Shaping a minibinder against a UPF0102 protein

The binder covered a surface of the target where a helix lay beside an exposed strand. The helix offered aromatic and charged side chains, while the strand was rich in lysine and had backbone groups free for hydrogen bonding. The target was UPF0102 protein KC909_00505 from a Candidatus Dojkabacteria bacterium. All structures and binding outcomes described here were computed, not measured.

Target sequence: MNSREKGYKAESFAQEYLEHKGYKILEKNYCIRGGEIDIIAEVEKEIVFVEVKSLANEDTISLEETVTEKKTKSLIRASKHWLKTQNFDNIDWRIDFIGLILDNGKIKKLKHLQNAIY

Starting binder, 67 residues: MKLDEFSITDEQMAEVERIARRLLAEYGLPESELPDLIQAGRIGVIVRGRNVTPADIEARIRRAIEQ

Computed backbone of the complex, before any changes:
Amino acid sequence: MNSREKGYKAESFAQEYLEHKGYKILEKNYCIRGGEIDIIAEVEKEIVFVEVKSLANEDTISLEETVTEKKTKSLIRASKHWLKTQNFDNIDWRIDFIGLILDNGKIKKLKHLQNAIY
Amino acid sequence: MKLDEFSITDEQMAEVERIARRLLAEYGLPESELPDLIQAGRIGVIVRGRNVTPADIEARIRRAIEQ
Repeated sequence: MNSREKGYKAESFAQEYLEHKGYKILEKNYCIRGGEIDIIAEVEKEIVFVEVKSLANEDTISLEETVTEKKTKSLIRASKHWLKTQNFDNIDWRIDFIGLILDNGKIKKLKHLQNAIY
Repeated sequence: MKLDEFSITDEQMAEVERIARRLLAEYGLPESELPDLIQAGRIGVIVRGRNVTPADIEARIRRAIEQ
């Protein structure tokens, strides 16, 4: 399974997790030039932009350590662009990370880091 | 910054496998389907976390079979 396939499957699991936690999924795989967001959701009147990562091992790289400064700027750019397209100028929003840790291709652990970029 | 995390325990993995094997037999499915049923059960556990019940696991696996 290549990393793109792994990412798509992981996004489906993350979506199911978010929905179970009461999030409303607004859009998936939002792309602009210079950025992309895996999942856009809403919970308790807050817009949540979600980056999903699959990790081969829990302890090889922390969820925070997988995100470069360039990726951070890219996520912020895409998030703000989406908000502008919705005319959401004064709404609360945040960026979350969801990491899915696999063992031999099978899901073992989920990490949800809320408000990971600010 | 707030971190929520959950790992499937060995006890939960054993329960997932027991339920998956029971459902495999109930639906008359070949052994080759077992990994997919186990993965469905693991998703059921991960989505619900500590409060997951055997019934939740069973329902999630049945949903996967019947789709």

The binder's single strand paired with the target's strand from Lys108 to Gln114. Its second helix lay across the target's Phe13, Tyr17 and Ile107, and two arginines on its third helix reached the target's Glu16. Each step mutated the binder and was compared with the working design, the best one up to that point.

The first step changed Met13 to Glu in the binder's first helix, where methionine had made no steady contact. The variant scored above the start and became the working design. Glu13 formed a salt bridge with the target's Lys108, probably a useful counter-charge beside the lysine-rich strand.

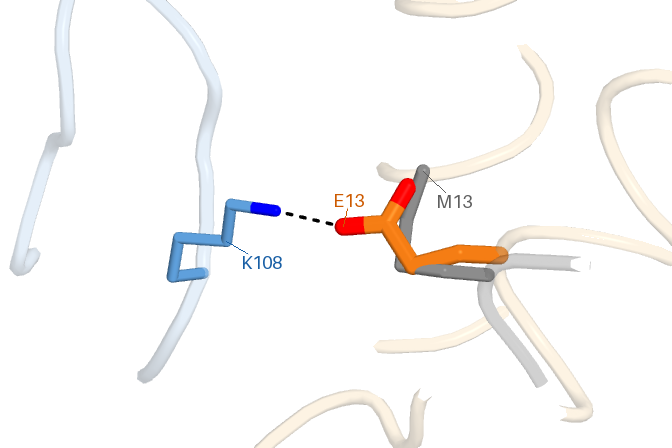
Met13 to Glu beside Lys108, with the old side chain gray, the new one orange and the target's residues blue. In every panel, a dashed line is a polar contact in that particular model; the discussion ignores those that don't recur across predictions.

Ile8 to Val shortened a strand residue that packed against the target's Lys108 and hydrogen-bonded to its backbone. This was expected to hurt, so isoleucine stayed. Valine only grazed Lys108, and the binder's Glu13 lost its salt bridge, suggesting that this end of the strand had loosened.

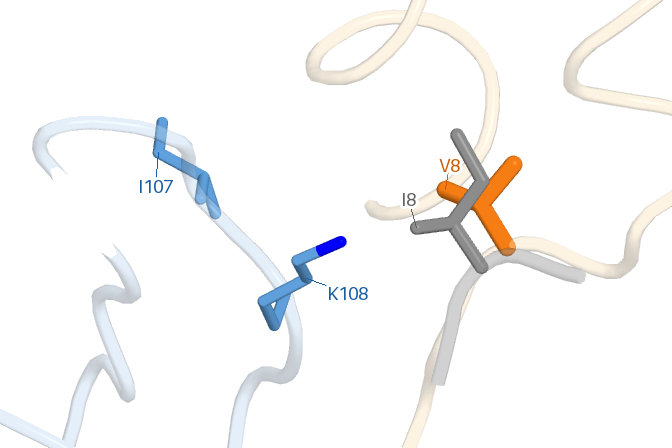
Ile8 to Val, with the target's Ile107 and Lys108.

Next came Arg42 to Phe in the second helix. The arginine had rested on the target's Lys106, close to the positive charges of both Lys106 and Lys108. The mutation was expected to help and was carried forward. The ring packed against both lysines, presumably exchanging repulsion for nonpolar contact with their long hydrocarbon stems.

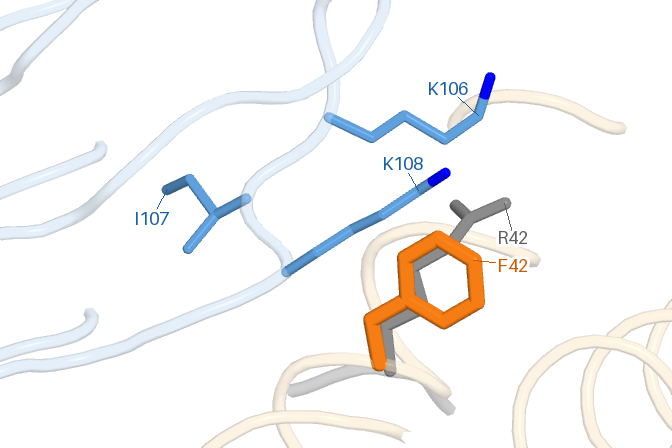
Arg42 to Phe, with the target's Lys106, Ile107 and Lys108.

Val47 to Ile enlarged a second-helix residue lying against the target's Glu16, Tyr17 and His20. It scored level with the working design and was not kept. Isoleucine touched Glu16 and Tyr17 but no longer His20, so the extra carbon apparently bought nothing.

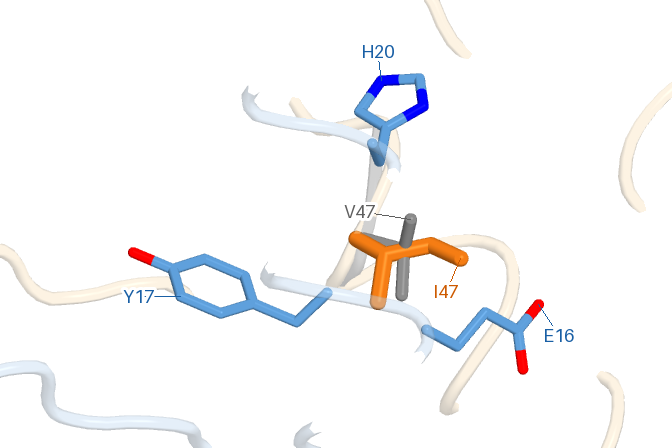
Val47 to Ile, with the target's Glu16, Tyr17 and His20.

The following step combined Lys2 to Pro, Ile8 to Val and Val47 to Ile. Lys2 had paired with the target's Gln114, Ile8 with its Lys108, and Val47 had lain on its helix. Little changed in the prediction, and the working design stood. Both strand positions kept their backbone bonds, and Ile47 additionally reached the target's Phe13. Valine at position 8 could evidently hold the pairing in some settings.

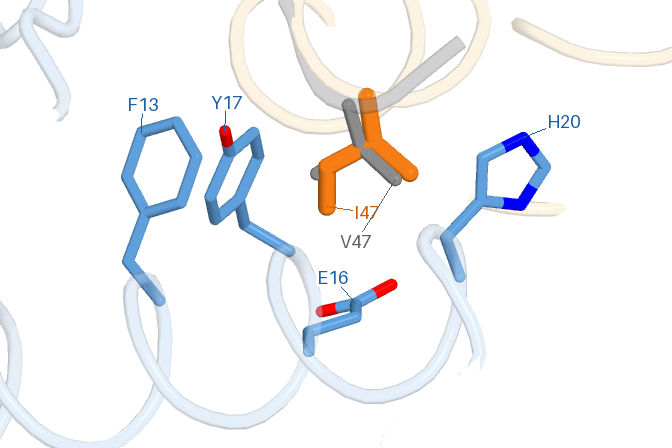
Val47 to Ile, with the target's Phe13, Glu16, Tyr17 and His20.

Lys2 to Arg, Val47 to Ile and Arg48 to His then revisited the contacts with the target's Gln114 and helix, where Arg48 had leaned on His20. The set scored about even and was dropped. Arg2 behaved like lysine, Ile47 again reached the target's Phe13, and His48 scarcely met His20, hinting that this contact mattered little.

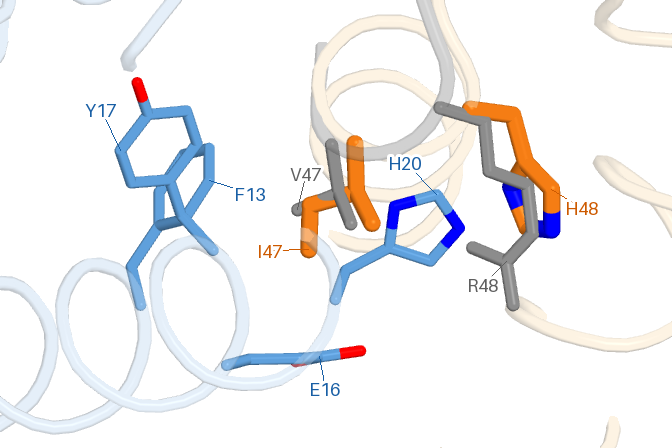
Val47 to Ile and Arg48 to His, with the target's Phe13, Glu16, Tyr17 and His20.

Ile43 to Phe replaced a second-helix residue that packed on the target's Phe13. It was expected neither to help nor to hurt, and isoleucine remained. The ring also reached the target's Lys9 and Ile107, but a wider reach did not translate into better predicted binding.

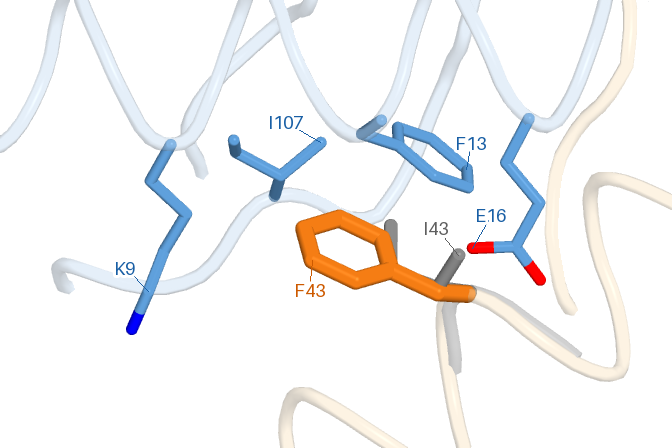
Ile43 to Phe, with the target's Lys9, Phe13, Glu16 and Ile107.

In the third helix, Arg60 to Tyr altered a residue that packed against the target's Glu16 and formed a salt bridge with it. The variant scored below the working design and was discarded. Tyrosine hydrogen-bonded to the target's His20 instead, while the binder's Ile38 and Gln39 lost contacts around Lys106 and Ile107. The salt bridge may have helped hold the helices in position.

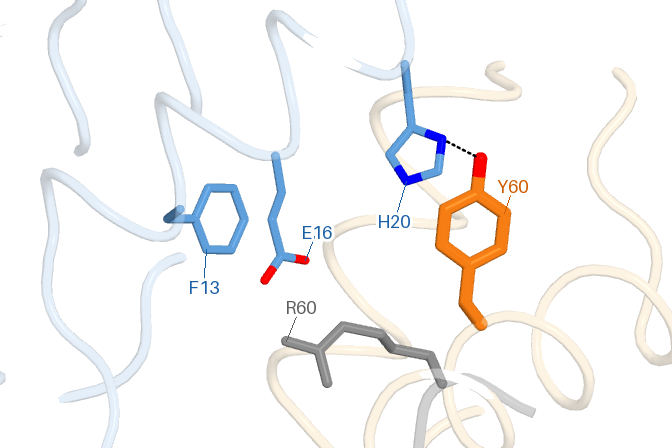
Arg60 to Tyr, with the target's Phe13, Glu16 and His20.

Phe6 to Arg, Ile8 to Val and Ala25 to Arg were tried together. Phe6 had packed on the target's Tyr17 and Lys21 and paired with Leu110, Ile8 had paired with Lys108, and Ala25, in the first helix, had no steady contact. This combination scored above the working design and replaced it. Arg6 kept its backbone bond and lay against Tyr17 and Leu110, despite the nearby positive charge of Lys21. Val8 held its pairing, and Arg25 made no lasting contact. The binder's Asp4 gained a hydrogen bond to Tyr17 and a salt bridge to Lys21. No single mutation could be credited, and valine alone had earlier been unfavorable.

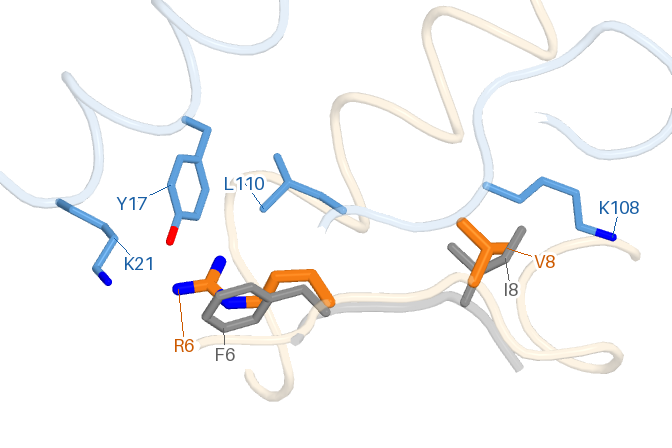
Phe6 to Arg and Ile8 to Val, with the target's Tyr17, Lys21, Lys108 and Leu110.

Another step brought Asp4 to Glu, Phe42 to Ile and Arg48 to Ser. Asp4 had engaged the target's Tyr17, Lys21 and His112, Phe42 its Lys106 and Lys108, and Arg48 its His20. Together they were expected to hurt badly, and none was kept. Glu4 preserved the aspartate's contacts, but Ser48 lost touch and Ile42 shifted to the target's Phe13. The binder's Ile38 and Gln39 also left Lys106. Losing the ring was a plausible cause, though it was not tested alone.

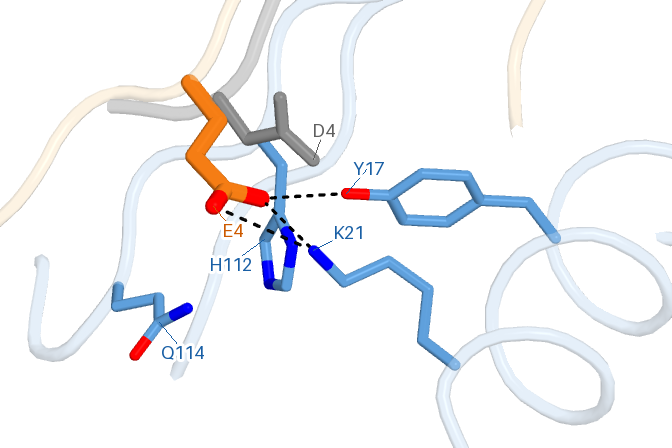
Asp4 to Glu, with the target's Tyr17, Lys21, His112 and Gln114.

Val8 to Glu put a charge at the strand position that packed and paired with the target's Lys108. It scored far below the working design and was rejected. No reliable bound arrangement emerged, so contacts could not explain the loss. Glutamate favors strands less than valine or isoleucine does, and may have been poorly suited to a packed site even beside a lysine.

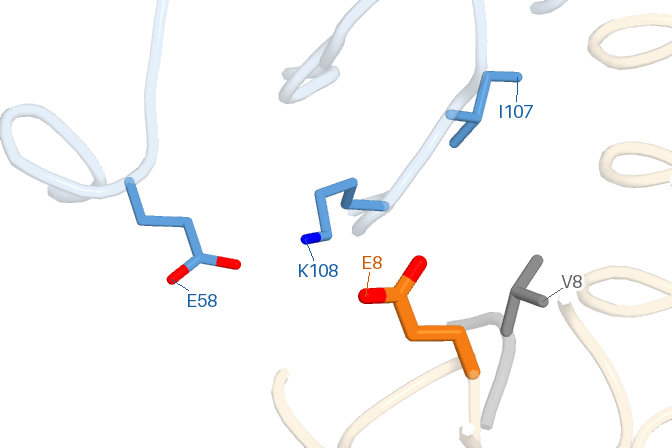
Val8 to Glu, with the target's Glu58, Ile107 and Lys108.

Pro35 to Phe changed a second-helix residue that only brushed the target's Lys106. The predicted effect was negligible, and proline stayed. The ring settled against the target's Gly105 and Lys106, perhaps too near the rim of the interface to matter.

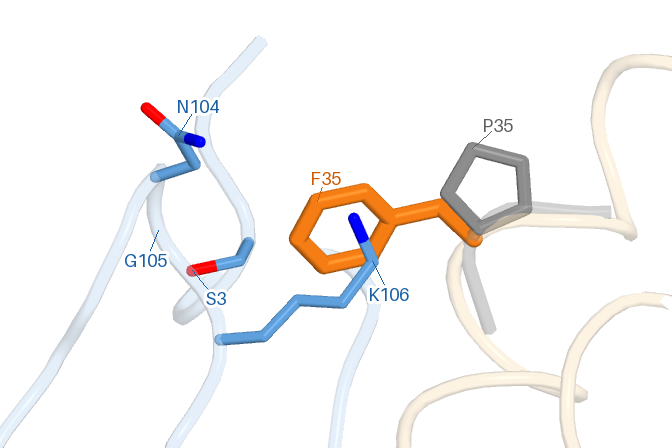
Pro35 to Phe, with the target's Ser3, Asn104, Gly105 and Lys106.

Then came Glu5 to Ile, Arg6 to Met and Gln39 to Leu. Glu5 had a salt bridge with the target's Lys111, Arg6 lay on Tyr17 and Leu110, and Gln39 touched Lys106 and hydrogen-bonded to the backbone of Ile107. The trio fell far below the working design and was abandoned. Ile5 packed on Lys109 and Lys111, Met6 lost Tyr17, and Leu39 moved to Lys9. The binder's Asp4 also lost Tyr17 and Lys21. Nonpolar packing seemingly could not replace these polar links, although the blame could not be divided.

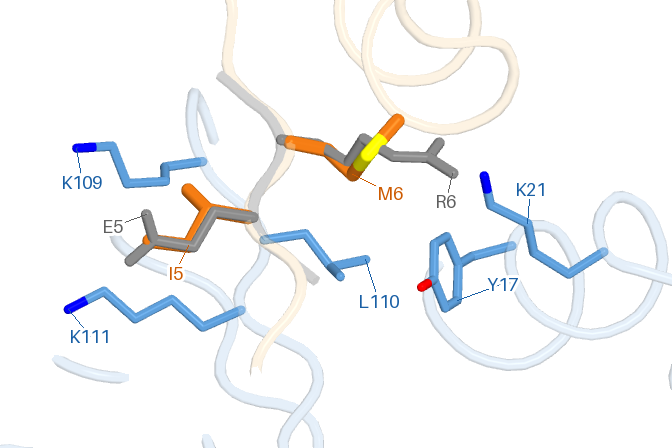
Arg6 to Met and Glu5 to Ile, with the target's Tyr17, Lys21, Lys109, Leu110 and Lys111.

Glu5 to Asp, Ile38 to Asp and Arg60 to Ile changed residues that met the target's Lys111, Lys106 and Glu16, respectively. The combination was expected to hurt severely and was set aside. The complex could not be modelled with confidence, leaving the cause open, though losing Arg60 had been unfavorable before.

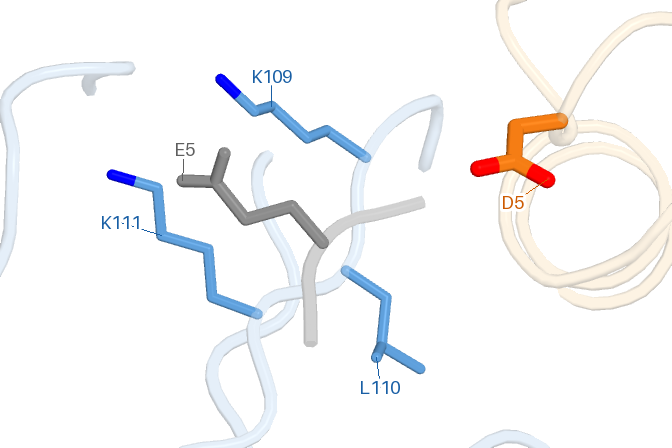
Glu5 to Asp, with the variant laid onto the earlier design's pose beside the target's Lys109, Leu110 and Lys111.

Val47 to Tyr placed a ring where valine met the target's Glu16, Tyr17 and His20. The variant scored far lower, and valine was retained. Tyrosine touched all three and hydrogen-bonded to Glu16, but the binder's Ile46 lost its packing on Phe13, and Arg60 its packing on Glu16. A site that tolerated isoleucine was probably too cramped for the ring.

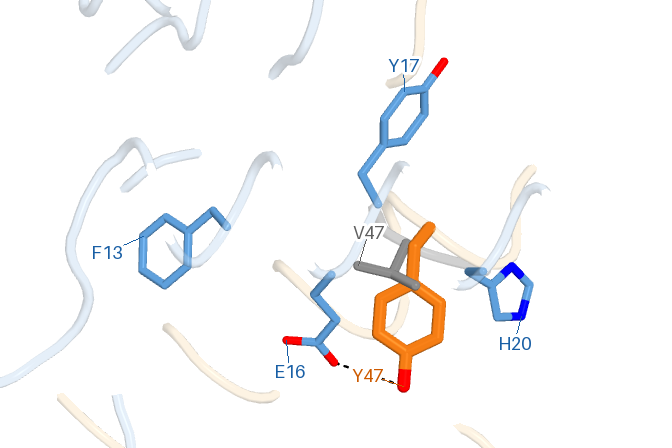
Val47 to Tyr, with the target's Phe13, Glu16, Tyr17 and His20.

Asp4 to His replaced the partner of the target's Tyr17 and Lys21. It scored much the same and was not adopted. Histidine lost both links but packed on the target's Gln114 and kept the backbone bond to His112, so the aspartate's side-chain contacts appeared dispensable.

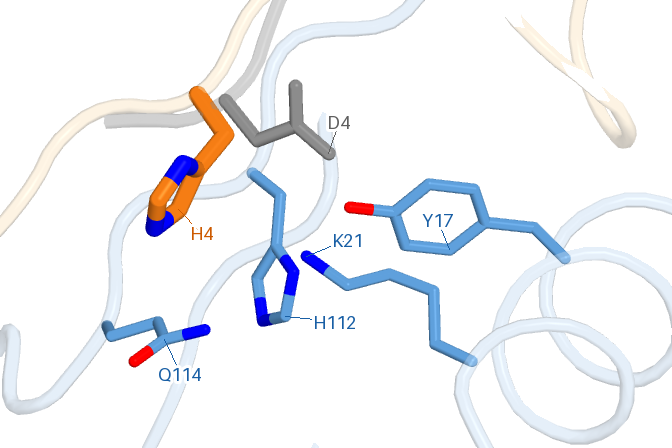
Asp4 to His, with the target's Tyr17, Lys21, His112 and Gln114.

Lys2 to Tyr returned to the residue that packed and paired with the target's Gln114. No real change was expected, and lysine stayed. Tyrosine made the same contacts, as proline and arginine had, suggesting that the backbone did the work.

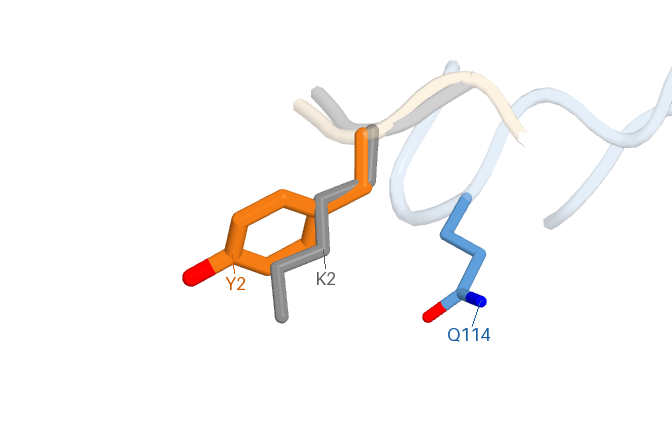
Lys2 to Tyr, with the target's Gln114.

Lys2 to Ser, Asp4 to Lys and Ile46 to Leu were made together. Lys2 had met the target's Gln114, Asp4 its Tyr17, Lys21 and His112, and Ile46, in the second helix, its Phe13 and Lys108 to Leu110. The result scored on a par with the working design, which stood. Ser2 and Lys4 kept only their backbone bonds, and Leu46 traded Leu110 for Ile107. Preserved pairing and similar nonpolar bulk probably sufficed.

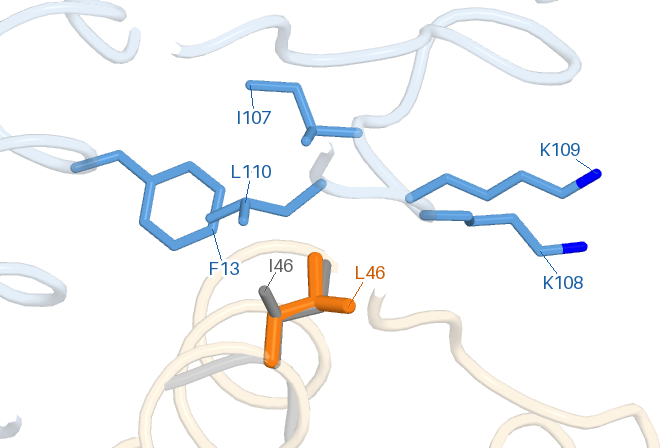
Ile46 to Leu, with the target's Phe13, Ile107, Lys108, Lys109 and Leu110.

The best design overall carried Phe6 to Arg, Ile8 to Val, Met13 to Glu, Ala25 to Arg and Arg42 to Phe. It scored far above the start, with a confidently predicted interface.

Final binder: MKLDERSVTDEQEAEVERIARRLLREYGLPESELPDLIQAGFIGVIVRGRNVTPADIEARIRRAIEQ

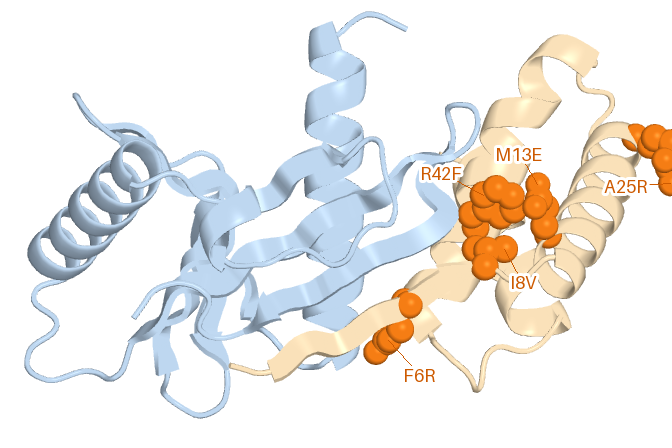
The whole final complex, with the target pale blue, the binder pale orange and side chains that differ from the start as orange spheres.

The predictions favored a binder strand paired with the target's Lys108, Leu110, His112 and Gln114. Binder positions 2 and 4 accepted varied side chains, whereas position 8 suited isoleucine or, in some settings, valine. Around the target's Lys106 and Lys108, the predictions favored an acid at binder position 13 and an aromatic ring at 42. Against the target's helix, they supported nonpolar residues at 43 and 46, a compact one at 47, and arginine at 60 facing Glu16. Glu5, Arg6 and Gln39 seemed worth keeping, on evidence from combined mutations only. They argued against glutamate at 8, tyrosine at 47 or 60, and arginine at 42 between the target's lysines.